Fitting a nanobody to a molybdate-binding protein

A surface that mixes charged side chains with small nonpolar ones poses a double problem: a binder must cover the nonpolar patches while leaving nearby charges with either water or a partner. This site, on the molybdate ABC transporter substrate-binding protein of Tumebacillus, was such a surface, spread over helices, strands and loops. The binder was a nanobody of 118 residues.

Target sequence: MKKSWLLLPIAGLLALGCATAEPVVQKEEIILSAAASLAEPLETIKANFEKEHKDVAVTINLGASGTLQKQIEQGAPADLFWSAGKGQMDALEKQGLLVDGTRRDAAVNRLVLIVPSEGKQASALTSLADLAKPDINKIGLGTPETVPAGKYAQEALTHEGVWDVVQPKGVFGKDVKQVLTYVERGDVDAGIVYRSDALSSNKVKIAVTAPEASHSPIVYPLAVLKQTKHQEKSQKLLDYLTNEQSQAILEKAGFDKK

Starting nanobody: QVQLVESGGGLVQPGGSLRLSCVASGFTVSSYVMNWFRQAPGKEREFVAGVVSGDGRIYYADSVKGRFTVSRDDAKNTVYLQMNSLKPEDTGVYYCKRQGRRVNDVLWGQGTQVTVSS

Here is the predicted structure of the unmutated complex.
Amino acid sequence: MKKSWLLLPIAGLLALGCATAEPVVQKEEIILSAAASLAEPLETIKANFEKEHKDVAVTINLGASGTLQKQIEQGAPADLFWSAGKGQMDALEKQGLLVDGTRRDAAVNRLVLIVPSEGKQASALTSLADLAKPDINKIGLGTPETVPAGKYAQEALTHEGVWDVVQPKGVFGKDVKQVLTYVERGDVDAGIVYRSDALSSNKVKIAVTAPEASHSPIVYPLAVLKQTKHQEKSQKLLDYLTNEQSQAILEKAGFDKK
Amino acid sequence: QVQLVESGGGLVQPGGSLRLSCVASGFTVSSYVMNWFRQAPGKEREFVAGVVSGDGRIYYADSVKGRFTVSRDDAKNTVYLQMNSLKPEDTGVYYCKRQGRRVNDVLWGQGTQVTVSS
């Protein structure tokens, strides 16, 4: 009889296991809406953050920054926004949708012309103006209205005096990853993406880096959204995304420090 | 095996009601952020309503507040969208979306057509 009752104190162990040993049922869900070009470095940074903050689950909503902006304006759940374009963040700020003092230019990128790494190239491409050559037939671009990389490409090609010739050759993608895929598969002769996108693939090579003077600065603004109901944890994630460890991960992915 | 299946769409007159269902297979809906989107012909998909995992925070687009209700039935592993006081501008294909836990782990359903016309 005494030996059977020594197992009853283990019931208190079940109560401890329910309270302490497993993932907290009350994890705060923090939703980060982020530019698709941040996908790879964000996977690592998210995992690191969640190891250090076991009471938080981070959900990443990837997309084109213009599309994410519209979703946020429509009231979609998001606690933070990380844009590939200044204009999308500016629009949210003008509408009073940001938490004051939380906006950061958290990363910088470069605009690059890419070609397939294998196979024949119609011409040697040494400037953006070379896209006007008659043997260049199809050019992968982000849609300028909704894809910031597409807007930067339009600016750069306009600055080089070739937009009107290049535009009819355009194969327009919904985001930079789709444009990258077009070039990887050889569906287009060349494409314009960010340096970080180009470096994520061994199926493309950088032919030209667009001059910085040819387009607006490529900054990736990050902010906490006014609609958040988890402002403390959202601020902790903001600080983590901008710390030296996370910035080193971004640099390895082809982004620059500001 | 991992999928979302929407149902409950149809033709309805203005002022009518429909209840959409999103049945999940291969995962537990209460563990994910689950959203409803819709797409009118010639337009981009737009957010309609959502439920966040864990504490079950609920969000609505301004255009549907007071008319639509999102809910989650964990026992049936199903997300619902109750649509009341339907308007012609509610016409479109309604999609259920699961936000991934991993980057690039987003799952969409096939969609269900809702048509509001007299």

All structures and binding effects described here were computed, and none has been tested by experiment. Residues are numbered sequentially along each chain, without an antibody numbering scheme.

At the start, the binder's framework met the target's Lys70 to Pro77, its CDR2 loop lay against Glu29, Asp79 and His230, and its CDR3 loop reached Ala39, Glu43 and the strand from Thr59 to Leu62. Each round altered the best design so far, called the template, and was judged against it.

Round 1 changed arginine 57 to glutamine in CDR2, and the predicted hold on the target was looser. The arginine had formed a salt bridge with the target's Asp79 and hydrogen bonds to His230 and the backbone of Glu29. The variant could not be placed reliably, plausibly because the shorter, neutral glutamine could not serve these partners together.

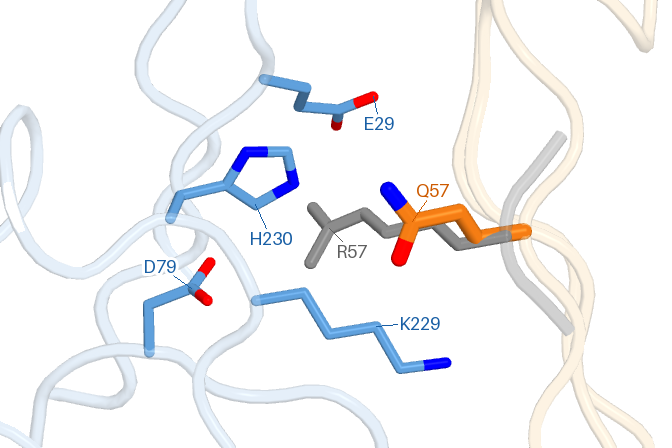
Arginine 57 to glutamine near the target's Glu29, Asp79 and His230, with the old side chain gray, the new one orange and target residues blue. Dashes in these pictures mark polar contacts in a single prediction; the text counts only contacts that most of the models share.

In round 2, calculations indicated that changing asparagine 104 to tyrosine in CDR3 favored complex formation. The asparagine had only grazed the target's Ala39 and Leu62, whereas the ring packed on Ala39, probably covering that small nonpolar side chain better. Elsewhere, the binder's Asp55 gained a hydrogen bond to the target's His230. This variant became the template.

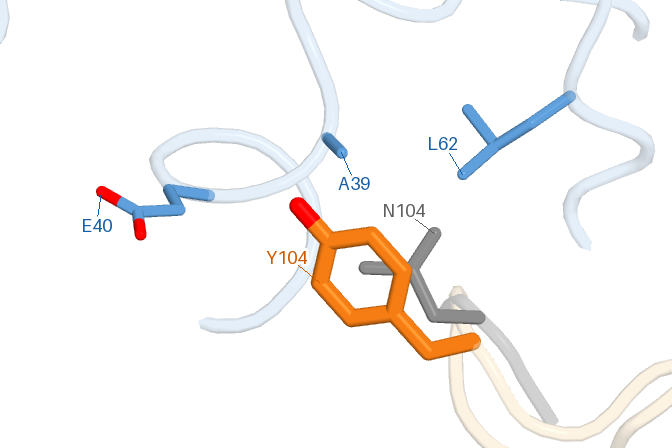
Asparagine 104 to tyrosine beside the target's Ala39, Glu40 and Leu62.

Following the change of tyrosine 104 to phenylalanine in round 3, predicted binding was greatly reduced. No dependable arrangement of the complex emerged, so tyrosine stayed. The two residues differ only by a hydroxyl group, and the tyrosine's packing on the target's Ala39 did not explain why that mattered so much.

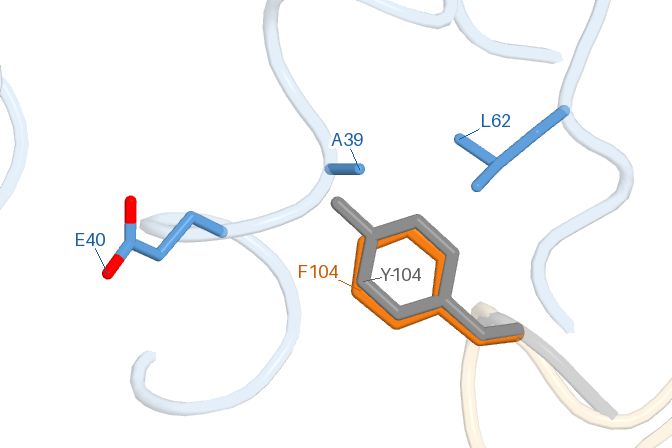
Tyrosine 104 to phenylalanine beside the target's Ala39, Glu40 and Leu62.

Round 4 combined glycine 54 to methionine, tyrosine 59 to phenylalanine and arginine 101 to glutamine, a set predicted to be unfavorable for binding. In the template, Gly54 had skimmed the target's Gln26, Lys27 and Glu29, Tyr59 had rested on Pro77, and Arg101 had formed a salt bridge with Glu29. The variant's placement was uncertain. Losing the bridge was one possible cause, although the changes could not be separated.

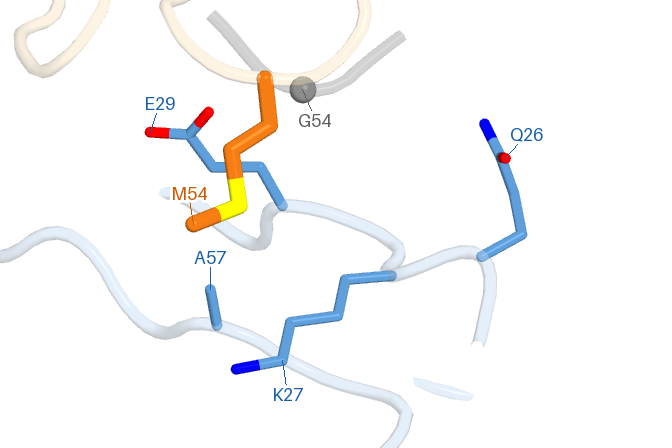
Glycine 54 to methionine near the target's Gln26, Lys27 and Glu29.

For the round 5 variant, with valine 33 to tyrosine and glycine 54 to histidine, binding was expected to be much weaker than the template's. Both original residues had lain lightly against the target near Glu29, with Val33 in CDR1 also brushing Ile31 and Thr59. Adding rings at both positions may have crowded this region, but there was no trustworthy model of the complex to confirm it.

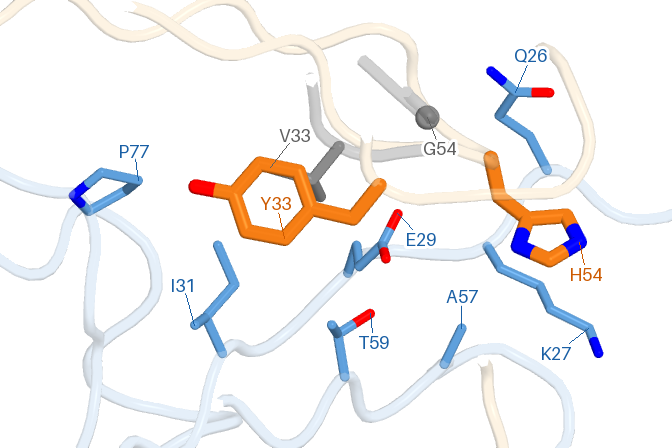
Valine 33 to tyrosine and glycine 54 to histidine near the target's Glu29, Ile31 and Thr59.

Round 6 changed aspartate 55 to asparagine and arginine 101 to glutamate, leaving a much looser predicted hold. The aspartate had been hydrogen bonded to the target's His230, and the arginine paired with Glu29. The variant found no convincing fit. Repulsion between the new glutamate and the target's Glu29 was a reasonable suspect, though the other change may have contributed.

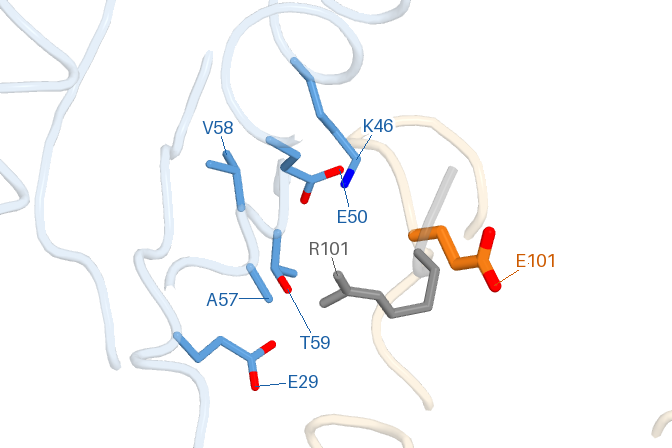
Arginine 101 to glutamate near the target's Glu29 and Lys46, with the variant laid onto the earlier design's pose.

In round 7, the models indicated that glycine 54 to arginine together with lysine 97 to glutamine favored the complex. Arg54 packed on the target's Glu29 and Ala57 and made a backbone hydrogen bond to Glu29, while position 97 lost its hydrogen bond to Asn61. The binder shifted, shedding some CDR3 packing and bringing its Asp55 near the like charge of Glu29. The added CDR2 contact may have outweighed these costs. Both changes entered the template.

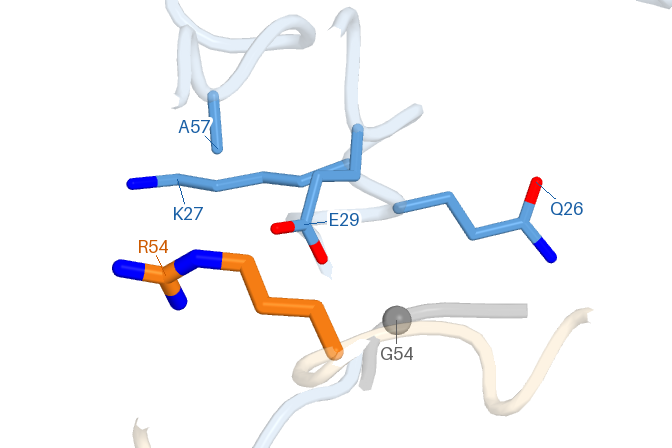
Glycine 54 to arginine near the target's Lys27, Glu29 and Ala57.

After asparagine 35 to leucine and arginine 102 to histidine in round 8, computed binding was enhanced. Leu35 in CDR1 packed on the target's Pro77, a nonpolar ring that the asparagine had hardly reached. His102 still lay against Glu43, with a hydrogen bond replacing the salt bridge. The binder's Arg54 also gained a salt bridge to Glu29, while its Val52 and Ser53 lost contacts. The pair was carried forward.

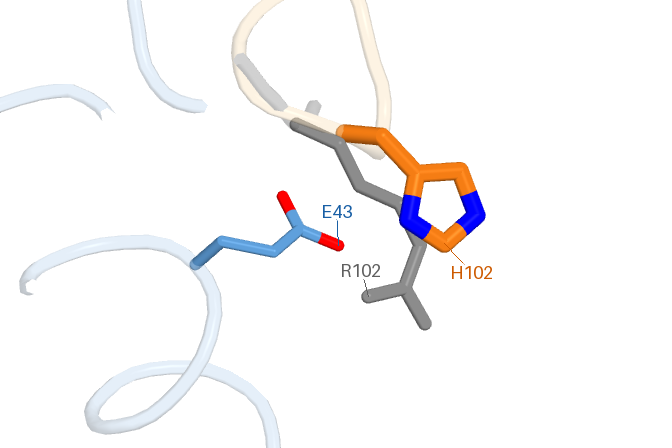
Arginine 102 to histidine at the target's Glu43, with the old binder laid onto the new pose.

Round 9 changed leucine 35 to phenylalanine, which was predicted to be unfavorable. The ring still met the target's Pro77, but the binder's Phe47 stopped packing on Gln74, and new hydrogen bonds elsewhere did not compensate. The larger, stiffer side chain perhaps fitted this space less well, and leucine was retained.

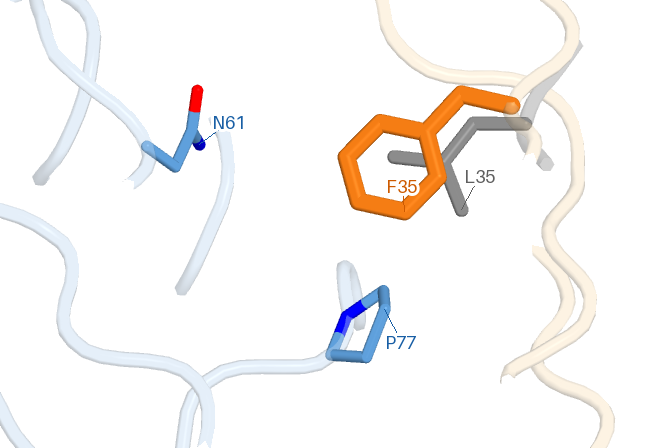
Leucine 35 to phenylalanine near the target's Asn61 and Pro77.

For the histidine 102 to arginine variant of round 10, expected binding was on par with the template's. Arginine restored the salt bridge to the target's Glu43, and either residue packed against it. This suggested that both partnered the glutamate adequately, and that the gain in round 8 owed more to Leu35. The template kept histidine.

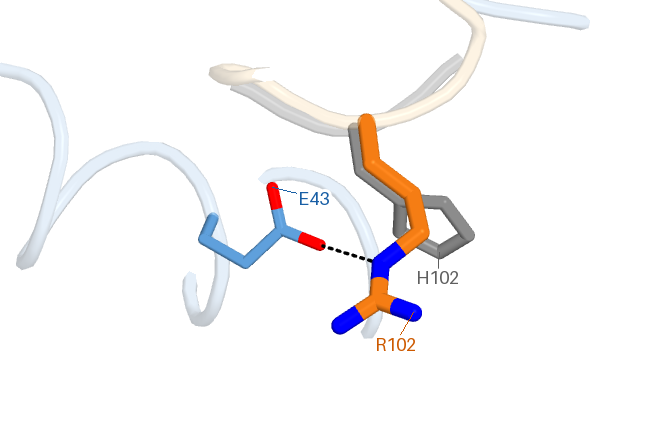
Histidine 102 to arginine at the target's Glu43.

Round 11 changed arginine 54 to glutamate, arginine 101 to isoleucine and valine 103 to serine, and the modelled hold was far looser. Both arginines had formed salt bridges with the target's Glu29, while Val103 had nestled among Ala39, Leu42, Glu43, Ile60 and Leu62. No reliable complex resulted. Reversing a charge, removing another and putting a polar residue in a largely nonpolar patch could each have done harm.

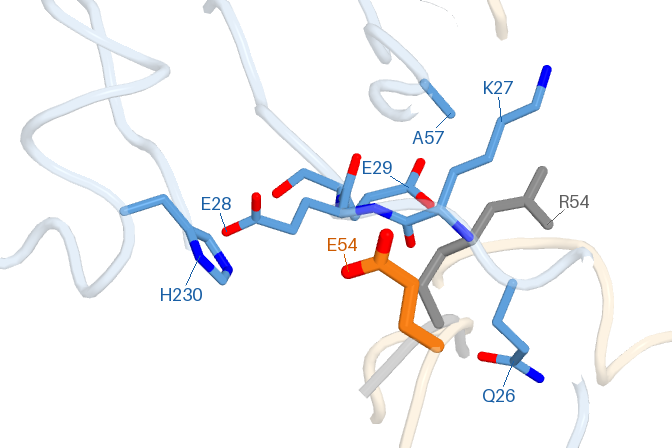
Arginine 54 to glutamate near the target's Lys27, Glu28 and Glu29, with the variant laid onto the earlier design's pose.

In round 12, calculations showed glutamine 99 to alanine with arginine 101 to lysine strongly disfavoring complex formation. Gln99 had lain across the target's Thr59 and Asn61, whereas alanine scarcely reached Asn61. Lysine kept the positive charge but lost the arginine's salt bridge to Glu29 and backbone hydrogen bond to Lys46. The binder's Arg54 lost its bridge too. Side-chain reach and shape therefore seemed to matter beyond charge alone.

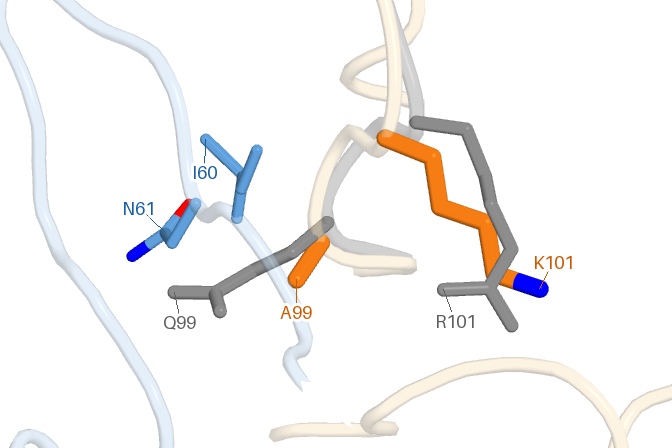
Arginine 101 to lysine and glutamine 99 to alanine near the target's Ile60 and Asn61, with the old binder laid onto the new pose.

Following arginine 54 to isoleucine and tyrosine 104 to isoleucine in round 13, predicted binding fell sharply. Ile54 still packed on the target's Lys27 and Glu29 but could form no salt bridge. Ile104 made no lasting contact where tyrosine had covered Ala39 and Glu40, and the binder's neighboring Val103 lost its backbone hydrogen bond to Glu43. Nonpolar bulk apparently could not stand in for this pair of residues.

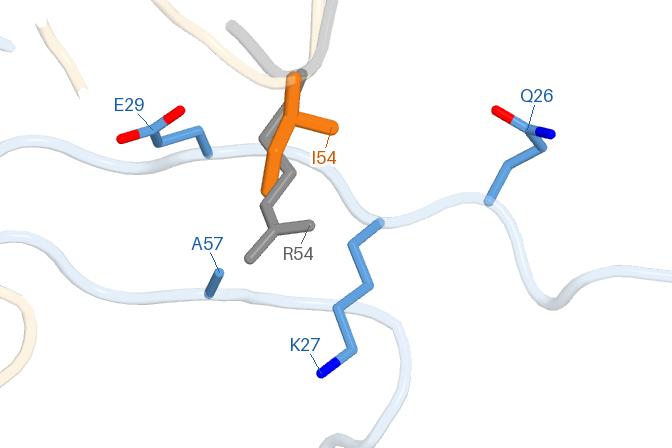
Arginine 54 to isoleucine near the target's Lys27, Glu29 and Ala57.

Round 14 brought together leucine 35 to valine, valine 52 to alanine and tyrosine 59 to phenylalanine, a combination computed to be unfavorable. Val35 and Phe59 both preserved packing on the target's Pro77. Ala52, however, largely withdrew from Glu29, and the binder's Arg54 lost its salt bridge there. Poorer support around Glu29 may have been responsible, despite new hydrogen bonds from the binder's Ser53.

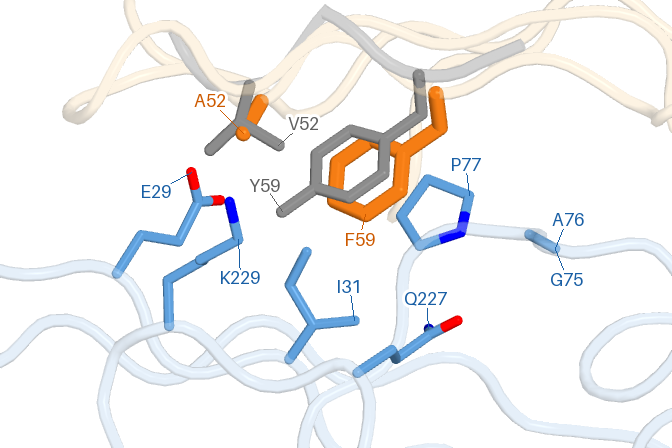
Tyrosine 59 to phenylalanine and valine 52 to alanine near the target's Glu29, Ile31 and Pro77.

With serine 53 to valine and glutamine 99 to glutamate in round 15, binding was expected to be weaker than the template's. Neither residue at position 53 engaged the target consistently, and Glu99 packed on the target's Thr59 and Asn61 as glutamine had. The contacts thus gave no explanation, though holding a charge against an uncharged strand may have been costly.

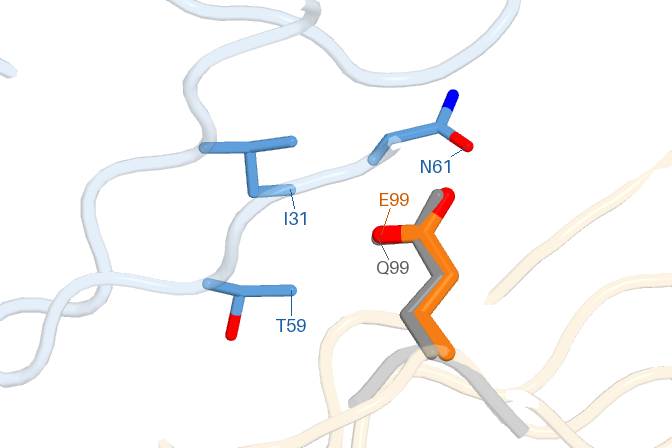
Glutamine 99 to glutamate near the target's Ile31, Thr59 and Asn61.

Round 16 changed tyrosine 59 to alanine, glutamine 99 to leucine and histidine 102 to arginine, giving a tighter predicted hold. Ala59 gave up most of its contact with the target's Pro77, while the binder's Val52 gained packing on Pro77 and Ile31, and its Asp55 on His230. Leu99 covered the target's Thr59 and Asn61, and Arg102 again bridged to Glu43. Since arginine alone had been neutral, the gain probably involved position 59 or 99. All three changes were kept.

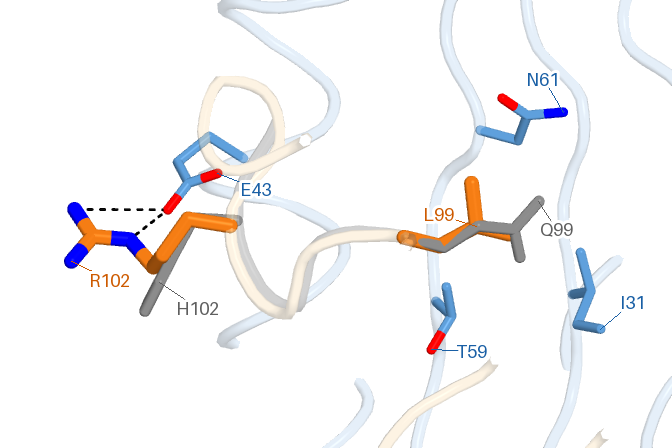
Glutamine 99 to leucine and histidine 102 to arginine near the target's Glu43, Thr59 and Asn61.

This variant was the best overall, with a confidently modelled interface and much stronger predicted binding than the start. It differed from the starting nanobody by Leu35, Arg54, Ala59, Gln97, Leu99 and Tyr104.

Final nanobody: QVQLVESGGGLVQPGGSLRLSCVASGFTVSSYVMLWFRQAPGKEREFVAGVVSRDGRIAYADSVKGRFTVSRDDAKNTVYLQMNSLKPEDTGVYYCQRLGRRVYDVLWGQGTQVTVSS

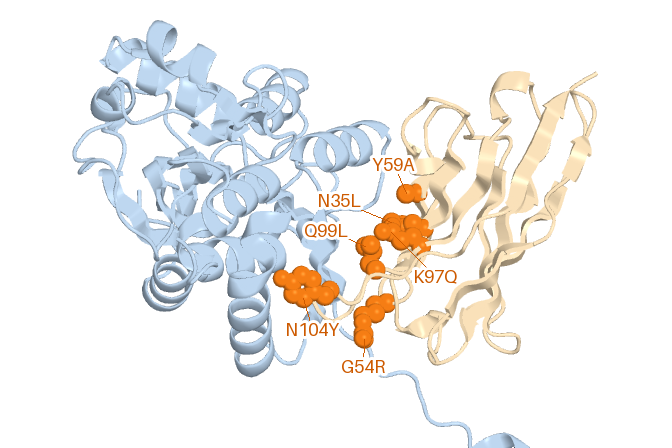
The final complex, with the target pale blue, the binder pale orange and side chains that differ from the start as orange spheres.

The predictions favored a binder that answered the target's acidic residues with arginine: Arg57 at Asp79, Arg54 at Glu29 and Arg102 at Glu43, where histidine served equally well. Arg101 was also worth keeping, as every variant replacing it fared worse, although it was never changed alone. The binder's Asp55 met the target's His230, and its untested framework residues Phe37, Glu44 and Phe47 held the stretch from Lys70 to Pro77.

Between these charges, the models favored moderately sized nonpolar side chains: Leu35 and Val52 on the target's Pro77, Val33 by Ile31, Leu99 over Thr59 and Asn61, and Val103 in the patch around Leu42 and Ile60. Tyrosine was preferred at binder position 104, over the target's Ala39, while position 59 needed no ring in the final combination. The predictions argued against phenylalanine at binder positions 35 and 104 and glutamine at 57. Less certainly, since the evidence came from combined changes, they also argued against acidic residues at 54, 99 and 101, and against shrinking the side chains at 52, 99 and 103.